# Antibody mutations at the surface of a DUF6968 family protein

A histidine on one strand of the target lay in the middle of the binding site, with a short loop on one side and an arginine-rich helix on the other. The target was a DUF6968 family protein from Pseudomonadota, possibly a single domain of it, and the binder was an antibody Fv. All structures and outcomes here came from a prediction model, and real binding may differ.

Target sequence: MPSQIFAAERIWFAVAPDGTEHEVVVAIGPPTKAERGEWRSVASVGCLETATHSIAGIDSWQAIELAMRFSARRIGHFAEIGWRFYWERGGELATAQDLACVS

Starting design: VH: EVQLVESGGGLVQPGGSLRLSCAASGFTLDKFPMHWVRQAPGKGLEWVGWIISFIGSTDYADSVKGRFTISADTSKNTAYLQMNSLRAEDTAVYYCARFEAPSNYWGQGTLVTVSS VL: DIQMTQSPSSLSASVGDRVTITCRASQDFFQYIAWYQQKPGKAPKLLIYSASNLASGVPSRFSGSGSGTDFTLTISSLQPEDFATYYCQQIYSNALTFGQGTKVEIK

The two are predicted to dock like this:
Amino acid sequence: MPSQIFAAERIWFAVAPDGTEHEVVVAIGPPTKAERGEWRSVASVGCLETATHSIAGIDSWQAIELAMRFSARRIGHFAEIGWRFYWERGGELATAQDLACVS
Amino acid sequence: EVQLVESGGGLVQPGGSLRLSCAASGFTLDKFPMHWVRQAPGKGLEWVGWIISFIGSTDYADSVKGRFTISADTSKNTAYLQMNSLRAEDTAVYYCARFEAPSNYWGQGTLVTVSS
Amino acid sequence: DIQMTQSPSSLSASVGDRVTITCRASQDFFQYIAWYQQKPGKAPKLLIYSASNLASGVPSRFSGSGSGTDFTLTISSLQPEDFATYYCQQIYSNALTFGQGTKVEIK
């Protein structure tokens, strides 16, 4: 059983460019203060990557903000190459704007 | 086709500096996290650091922090690893990589030798 | 400091053998472990990500399992092309730490 390691998540139904179907869990971790004093939040885009990214910020607010921006930009980039994301099978389209304001 | 090509390796004396390049093709570098990984001869893999251009983030392994700097020139679609204050233990093949499911992309590596 | 400890450091096996390699993490990485194969003079090749997901083009004789601190790579029936060095990697924290490697040699 995976531990509870995320502060927020969105679970989406995704269709890859080749038509295969996936469950994509987009998640960010709680901000934690690292040993060197920076704050970090883990950003995960689920099965779309083979690593997560522990994003550093100057405080807990910035760490979360950057992790959300990371996730939104990653989803946007996957959409540009043909991935489609939905709130559920047969449901409404989900996009990068549903994760963070990325203007 | 996605390709990553490292260059700039060579022989350098301890205390010296060297800049490695990772030229990307088949994708836009500023849309993906880019990683550096090294491998000392006959030894295992060691993550060196990353650059995430689209959020302005860089990060480094403790063993190189303060000595190495990762940057990118998006107009040339190229990432750089600036290595300063080189030590014998920095001798390794250096790879750049993109960690993407369902597969990763790696360059062929470039050898850096730090020796008197 | 994060440590990823592989066992064994090396092993000898015959074609057809079942091979099991373990990786123990110094802290909980949940399912965020990747496994790589590397042959001399080549870049590493991803086999498994997120503990159990098979990477593209990897034969089904490779499998991964585990969570938390203990992870396993299994080759169900070793083939001649599988003689290589194998690495685990934690893919959760910023250090993205690799294990020290396990060399699989022909017996």

HC and LC denote the antibody's heavy and light chains, each numbered sequentially along the sequence shown. Residues without a chain label belong to the target. Each variant was made from the running best, initially the starting design, and compared with it.

## The target loop from C47 to T52

The first variant changed I to T at position 91 of the LC, in CDR-L3. The isoleucine had rested against T50 and A51, with its backbone hydrogen-bonded to T52. The modelled interface improved, and this variant became the running best. The threonine kept those contacts and added a hydrogen bond to the T50 backbone, although LC L46 lost touch with T50. A small branched side chain with a hydroxyl probably suited the loop's exposed backbone.

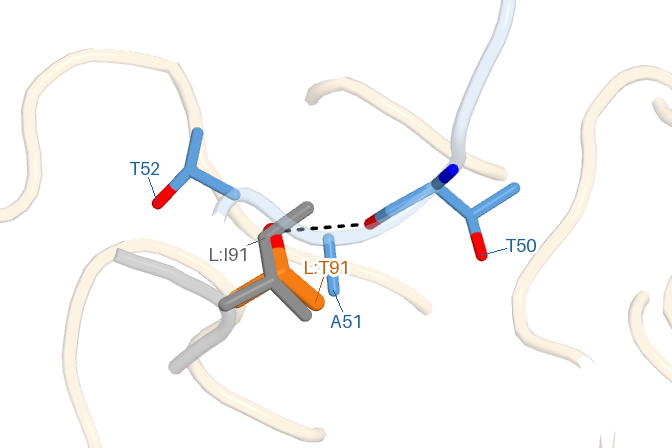
LC I to T at position 91 beside T50, A51 and T52, with the old side chain gray, the new one orange and target residues blue. These views use one predicted model apiece and draw its polar contacts as dashes; some don't hold up in repeat predictions, and the text doesn't count them.

The second variant changed A to N at position 101 of the HC, in CDR-H3. The alanine had lain against L48 and E49 and shared a backbone hydrogen bond with L48. The modelled interface deteriorated sharply. The antibody adopted a different pose, in which the new residue touched H53 and paired with the backbone of T52 and S54. In this background, the mutation apparently unsettled the original arrangement at the loop.

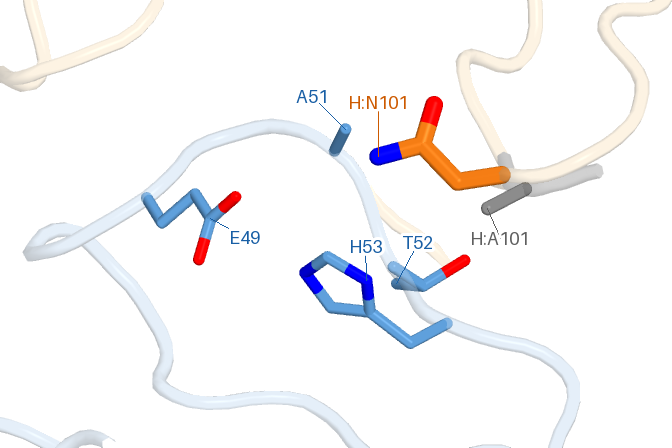
HC A to N at position 101 near E49, A51, T52 and H53, with the old binder overlaid on the new pose.

The third variant changed the same alanine, A to G at position 101 of the HC. Again there was a large deterioration in the modelled interface. The backbone bond to L48 survived and HC F32 reached R74, but the packing against L48 and E49 vanished. HC F99 also lost its backbone bond to T50, and both it and LC L96 left A51. Removing the methyl group may have loosened CDR-H3.

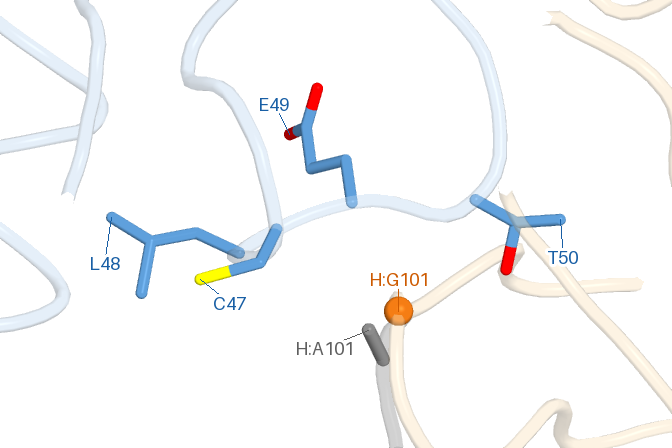
HC A to G at position 101 beside C47, L48, E49 and T50.

## The helix face and the neighbouring strands

The fourth variant combined F to L at position 99 of the HC with N to F at position 94 of the LC. The phenylalanine had touched A51 and bonded to T50 through its backbone, while the asparagine only grazed R40 and S54. The modelled interface deteriorated severely. The model could not place the antibody reliably, so neither mutation could be singled out.

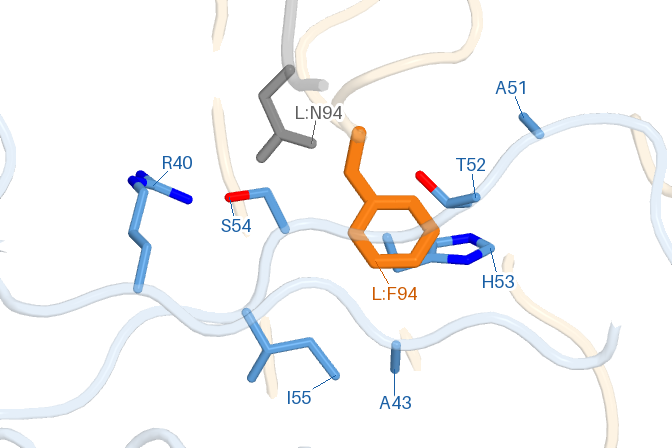
LC N to F at position 94, overlaid on the earlier pose near R40, H53 and S54.

The fifth variant carried two HC mutations, F to Q at position 54 and F to Q at position 99. HC F54, in CDR-H2, had lain across F70, R73 and R74 on the helix, with a backbone hydrogen bond to R73. HC F99 had met the loop at T50 and A51. A steep deterioration of the modelled interface followed, with no dependable pose. Replacing both rings with flexible polar side chains may have removed too much packing.

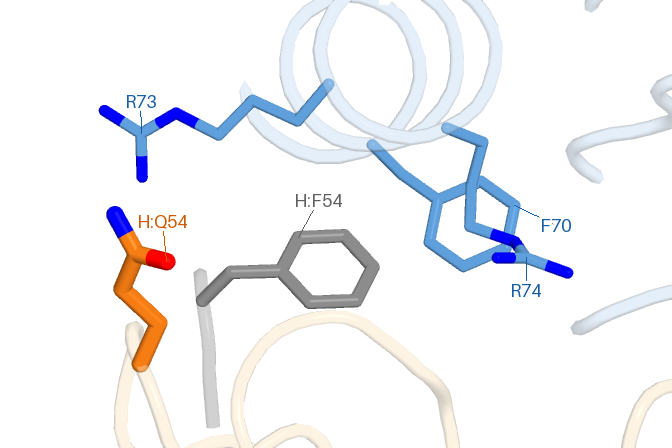
HC F to Q at position 54, overlaid on the earlier pose near F70, R73 and R74.

The sixth variant changed only F to L at position 54 of the HC, again replacing the ring that covered F70, R73 and R74. The modelled interface deteriorated greatly, and the antibody's placement was uncertain. Because leucine is also hydrophobic, the result suggested a need for a broad, flat ring, which can lie against another aromatic and along arginine side chains.

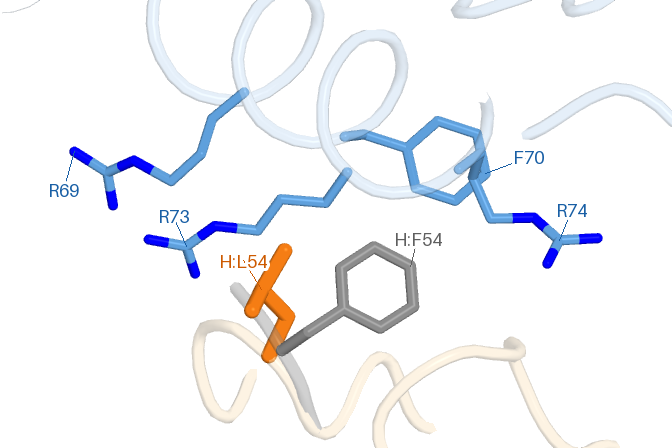
HC F to L at position 54, overlaid on the earlier pose near R69, F70, R73 and R74.

The seventh variant paired P to W at position 33 of the HC with Y to Q at position 92 of the LC. The proline had nestled among H53, F70 and R74. The tyrosine had touched F6 and V42 and made a backbone hydrogen bond to T52. Here the modelled interface deteriorated heavily, and no convincing complex emerged. Tryptophan may have been too large for the proline's space, but the two mutations were not separated.

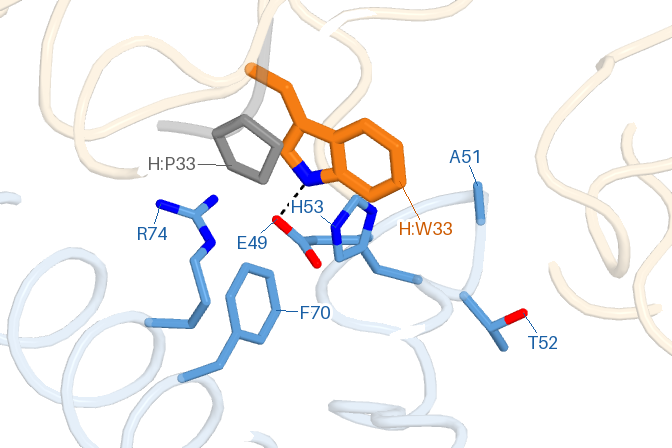
HC P to W at position 33 near E49, H53, F70 and R74.

The eighth variant changed N to I at position 94 of the LC, where the asparagine only brushed R40 and S54. The modelled interface deteriorated drastically, leaving the pose unresolved. Such light contacts did not explain the loss. Both hydrophobic replacements tried here had fared poorly, so the asparagine may have supported the shape of CDR-L3 or suited its polar surroundings.

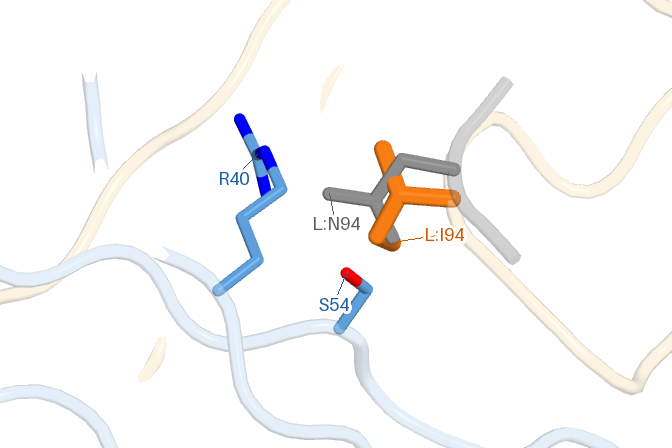
LC N to I at position 94, overlaid on the earlier pose near R40 and S54.

## The helix and loop together

The ninth variant combined two HC mutations, K to I at position 31 and A to N at position 101. The lysine had touched H77, formed a salt bridge with E80 and bonded to R74 through its backbone. The alanine had contacted L48 and E49. The modelled interface improved, and both mutations were carried forward.

The isoleucine leaned on R73. The asparagine kept the backbone pairing with L48 and added hydrogen bonds to T50 and to the backbone of C47 and E49. Nearby, HC F32 reached R74, HC F54 shifted from R74 toward R69, and HC I55 met L66. Since the same asparagine had fared badly alone, its value evidently depended on position 31. Removing a positive charge beside the arginines may have favored a pose in which the amide could engage the loop, though the isoleucine was never tested by itself.

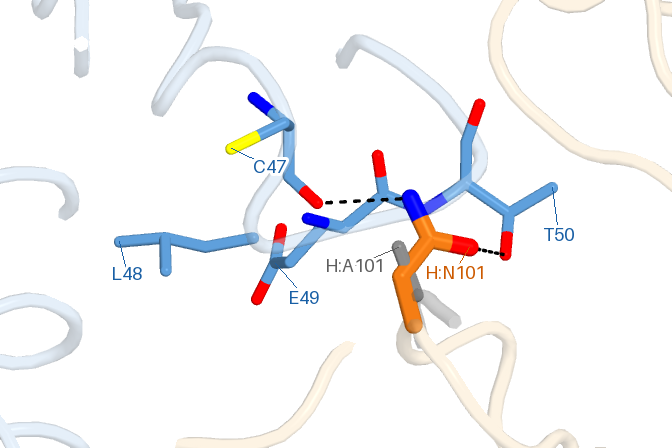
HC A to N at position 101 beside C47, L48, E49 and T50.

## Around H53 and the edges of the site

The tenth variant changed I to L at position 52 of the HC and L to F at position 96 of the LC. The isoleucine had spanned H53 and F70, and the leucine had touched A51. The result was a much deteriorated modelled interface. HC L52 retained only F70, while LC F96 contacted A51 and T52. HC P33 left R74, and the hydrogen bonds to T50 were rearranged. Either change in shape could have disturbed the close fit.

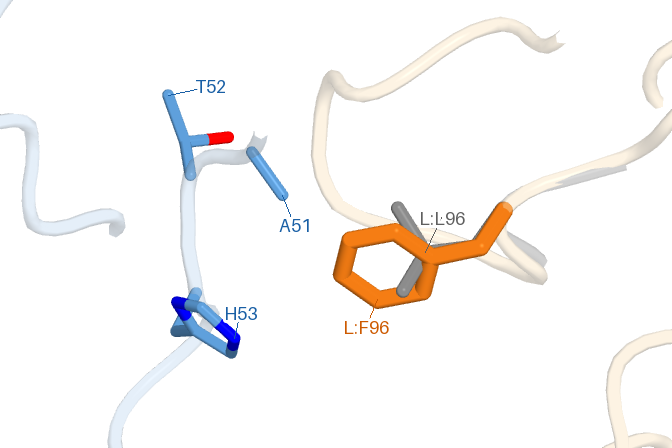
LC L to F at position 96 beside A51, T52 and H53.

The eleventh variant changed P to I at position 33 of the HC, the residue seated among H53, F70 and R74. The modelled interface deteriorated substantially. The isoleucine touched the same residues, so its contacts offered little explanation. HC E100 came close to the like-charged E49, and proline's compact, rigid ring may have been needed to shape CDR-H1.

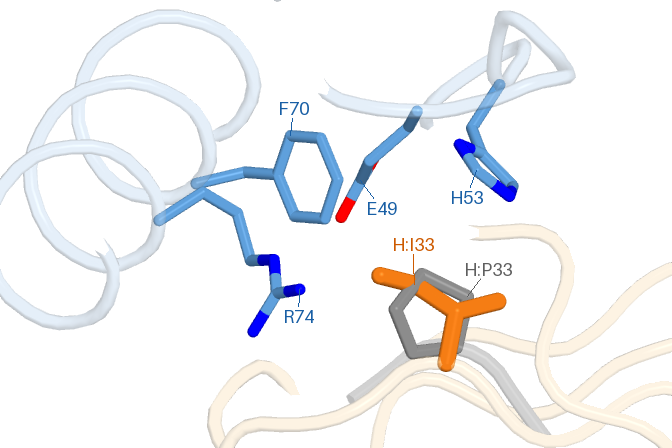
HC P to I at position 33 among E49, H53, F70 and R74.

The twelfth variant changed T to Q at position 58 of the HC, whose backbone had been hydrogen-bonded to R40. The modelled interface was essentially unchanged, and the running best was retained. The glutamine kept that bond, presumably because it did not depend on the side chain.

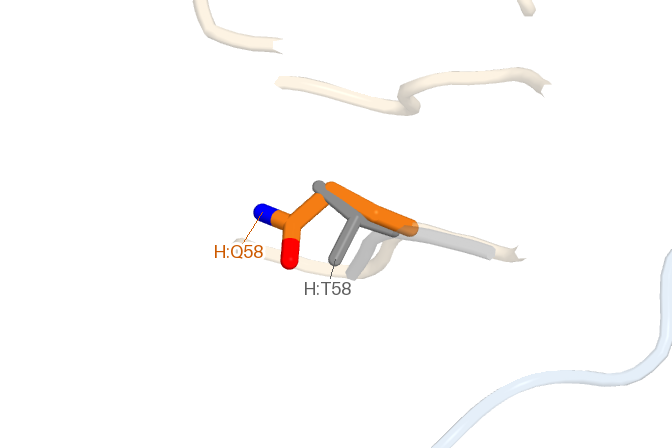
HC T to Q at position 58, with no target residue near enough to be drawn.

The thirteenth variant joined H to T at position 35 of the HC with Y to L at position 49 of the LC. The histidine had been hydrogen-bonded to H53, and the framework tyrosine had rested against C47. The modelled interface deteriorated considerably. Neither replacement stayed in contact with the target, and HC N101 lost its bonds to E49 and T50. Both smaller side chains probably fell short of their partners, though their separate costs were unknown.

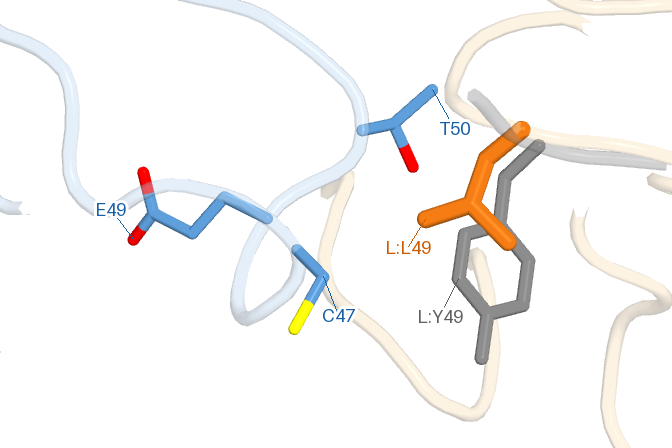
LC Y to L at position 49 near C47, E49 and T50.

The fourteenth variant changed I to H at position 52 of the HC, which had bridged H53 and F70. A major deterioration of the modelled interface resulted, without a trustworthy pose. Together with the leucine-containing variant, this suggested that the spot favored isoleucine's particular branched, nonpolar shape.

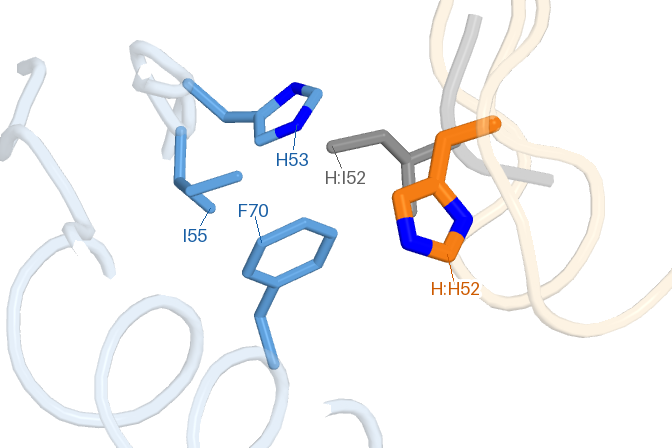
HC I to H at position 52 near H53, I55 and F70.

## The loop and the target's N-terminus

The fifteenth variant combined F to D at position 99 of the HC with F to R at position 30 of the LC. In the running best, HC F99 made only a backbone hydrogen bond with T50, and LC F30 touched M1. The modelled interface improved, and this variant became the running best.

The aspartate lay against E49 and T50 and formed hydrogen bonds to the backbone of T50 and A51, while its own backbone bonded to R74. The arginine merely skimmed M1, Q4 and F6. HC I31 gained contacts with R74 and H77, and HC N104 lost its bond to T50. A short carboxylate can accept bonds from backbone amides, which may have outweighed repulsion from E49. That would also fit the poor results of the variants with leucine or neutral glutamine here, but every mutation at position 99 came with another, so the credit remained shared.

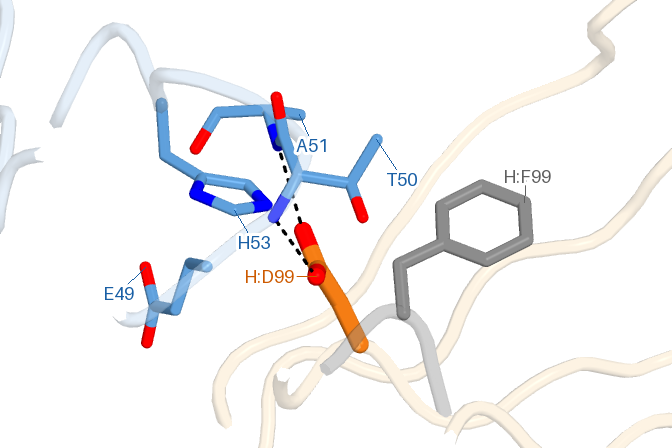
HC F to D at position 99 beside E49, T50, A51 and H53.

The sixteenth variant carried two LC mutations, F to G at position 29 and Y to A at position 92. The phenylalanine had made no lasting contact with the target, whereas the tyrosine had covered F6, V42 and T52. The modelled interface held roughly level, and neither mutation was kept. The alanine touched Q4, the glycine grazed S3, and LC Q27 and LC D28 engaged P2 and S3. These new N-terminal contacts may have offset the loss of the tyrosine ring.

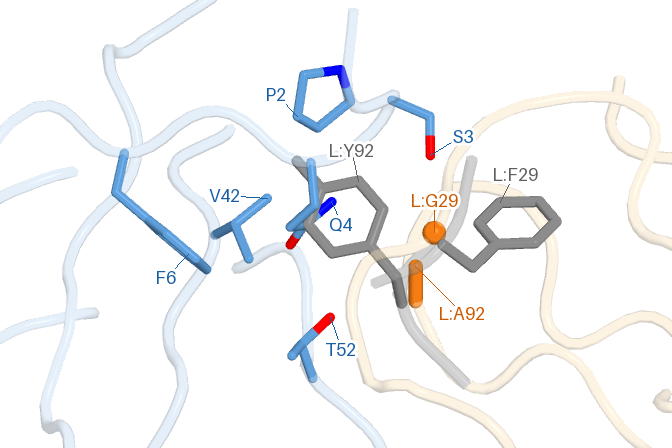
LC Y to A at position 92 and F to G at position 29, near P2, S3, Q4, F6, V42 and T52.

## The complete interface

The best design overall was the fifteenth variant, whose modelled interface was confidently placed and greatly improved over the start. It carried HC I31, HC D99, HC N101, LC R30 and LC T91.

Final design: VH: EVQLVESGGGLVQPGGSLRLSCAASGFTLDIFPMHWVRQAPGKGLEWVGWIISFIGSTDYADSVKGRFTISADTSKNTAYLQMNSLRAEDTAVYYCARDENPSNYWGQGTLVTVSS VL: DIQMTQSPSSLSASVGDRVTITCRASQDFRQYIAWYQQKPGKAPKLLIYSASNLASGVPSRFSGSGSGTDFTLTISSLQPEDFATYYCQQTYSNALTFGQGTKVEIK

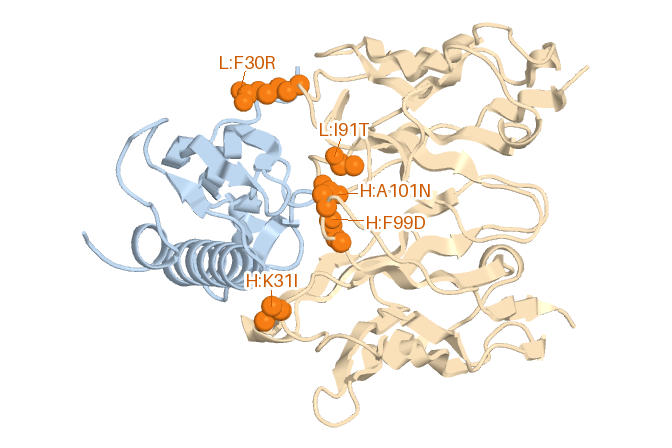
The whole final complex, with the target pale blue, the binder pale orange and the side chains that differ from the start as orange spheres.

At the target loop from C47 to T52, the predictions favored short polar side chains able to bond with exposed backbone: threonine at LC 91, aspartate at HC 99 and asparagine at HC 101. The aspartate was tested only with LC R30, and the asparagine helped only with HC I31.

Around H53 and the helix bearing F70, R73 and R74, they favored closely fitting nonpolar residues: proline at HC 33, isoleucine at HC 52 and an aromatic ring at HC 54. HC W50 and HC I55 extended this packing, and HC D59 paired with R40, although these went untested. The results also supported keeping HC H35 and LC Y49, which were only replaced together.

The predictions disfavored larger residues at HC 33, reshaping HC 52, removing the ring at HC 54, glycine at HC 101 and hydrophobic residues at LC 94. They left more freedom at HC 58 and, when changed together, at LC 29 and LC 92.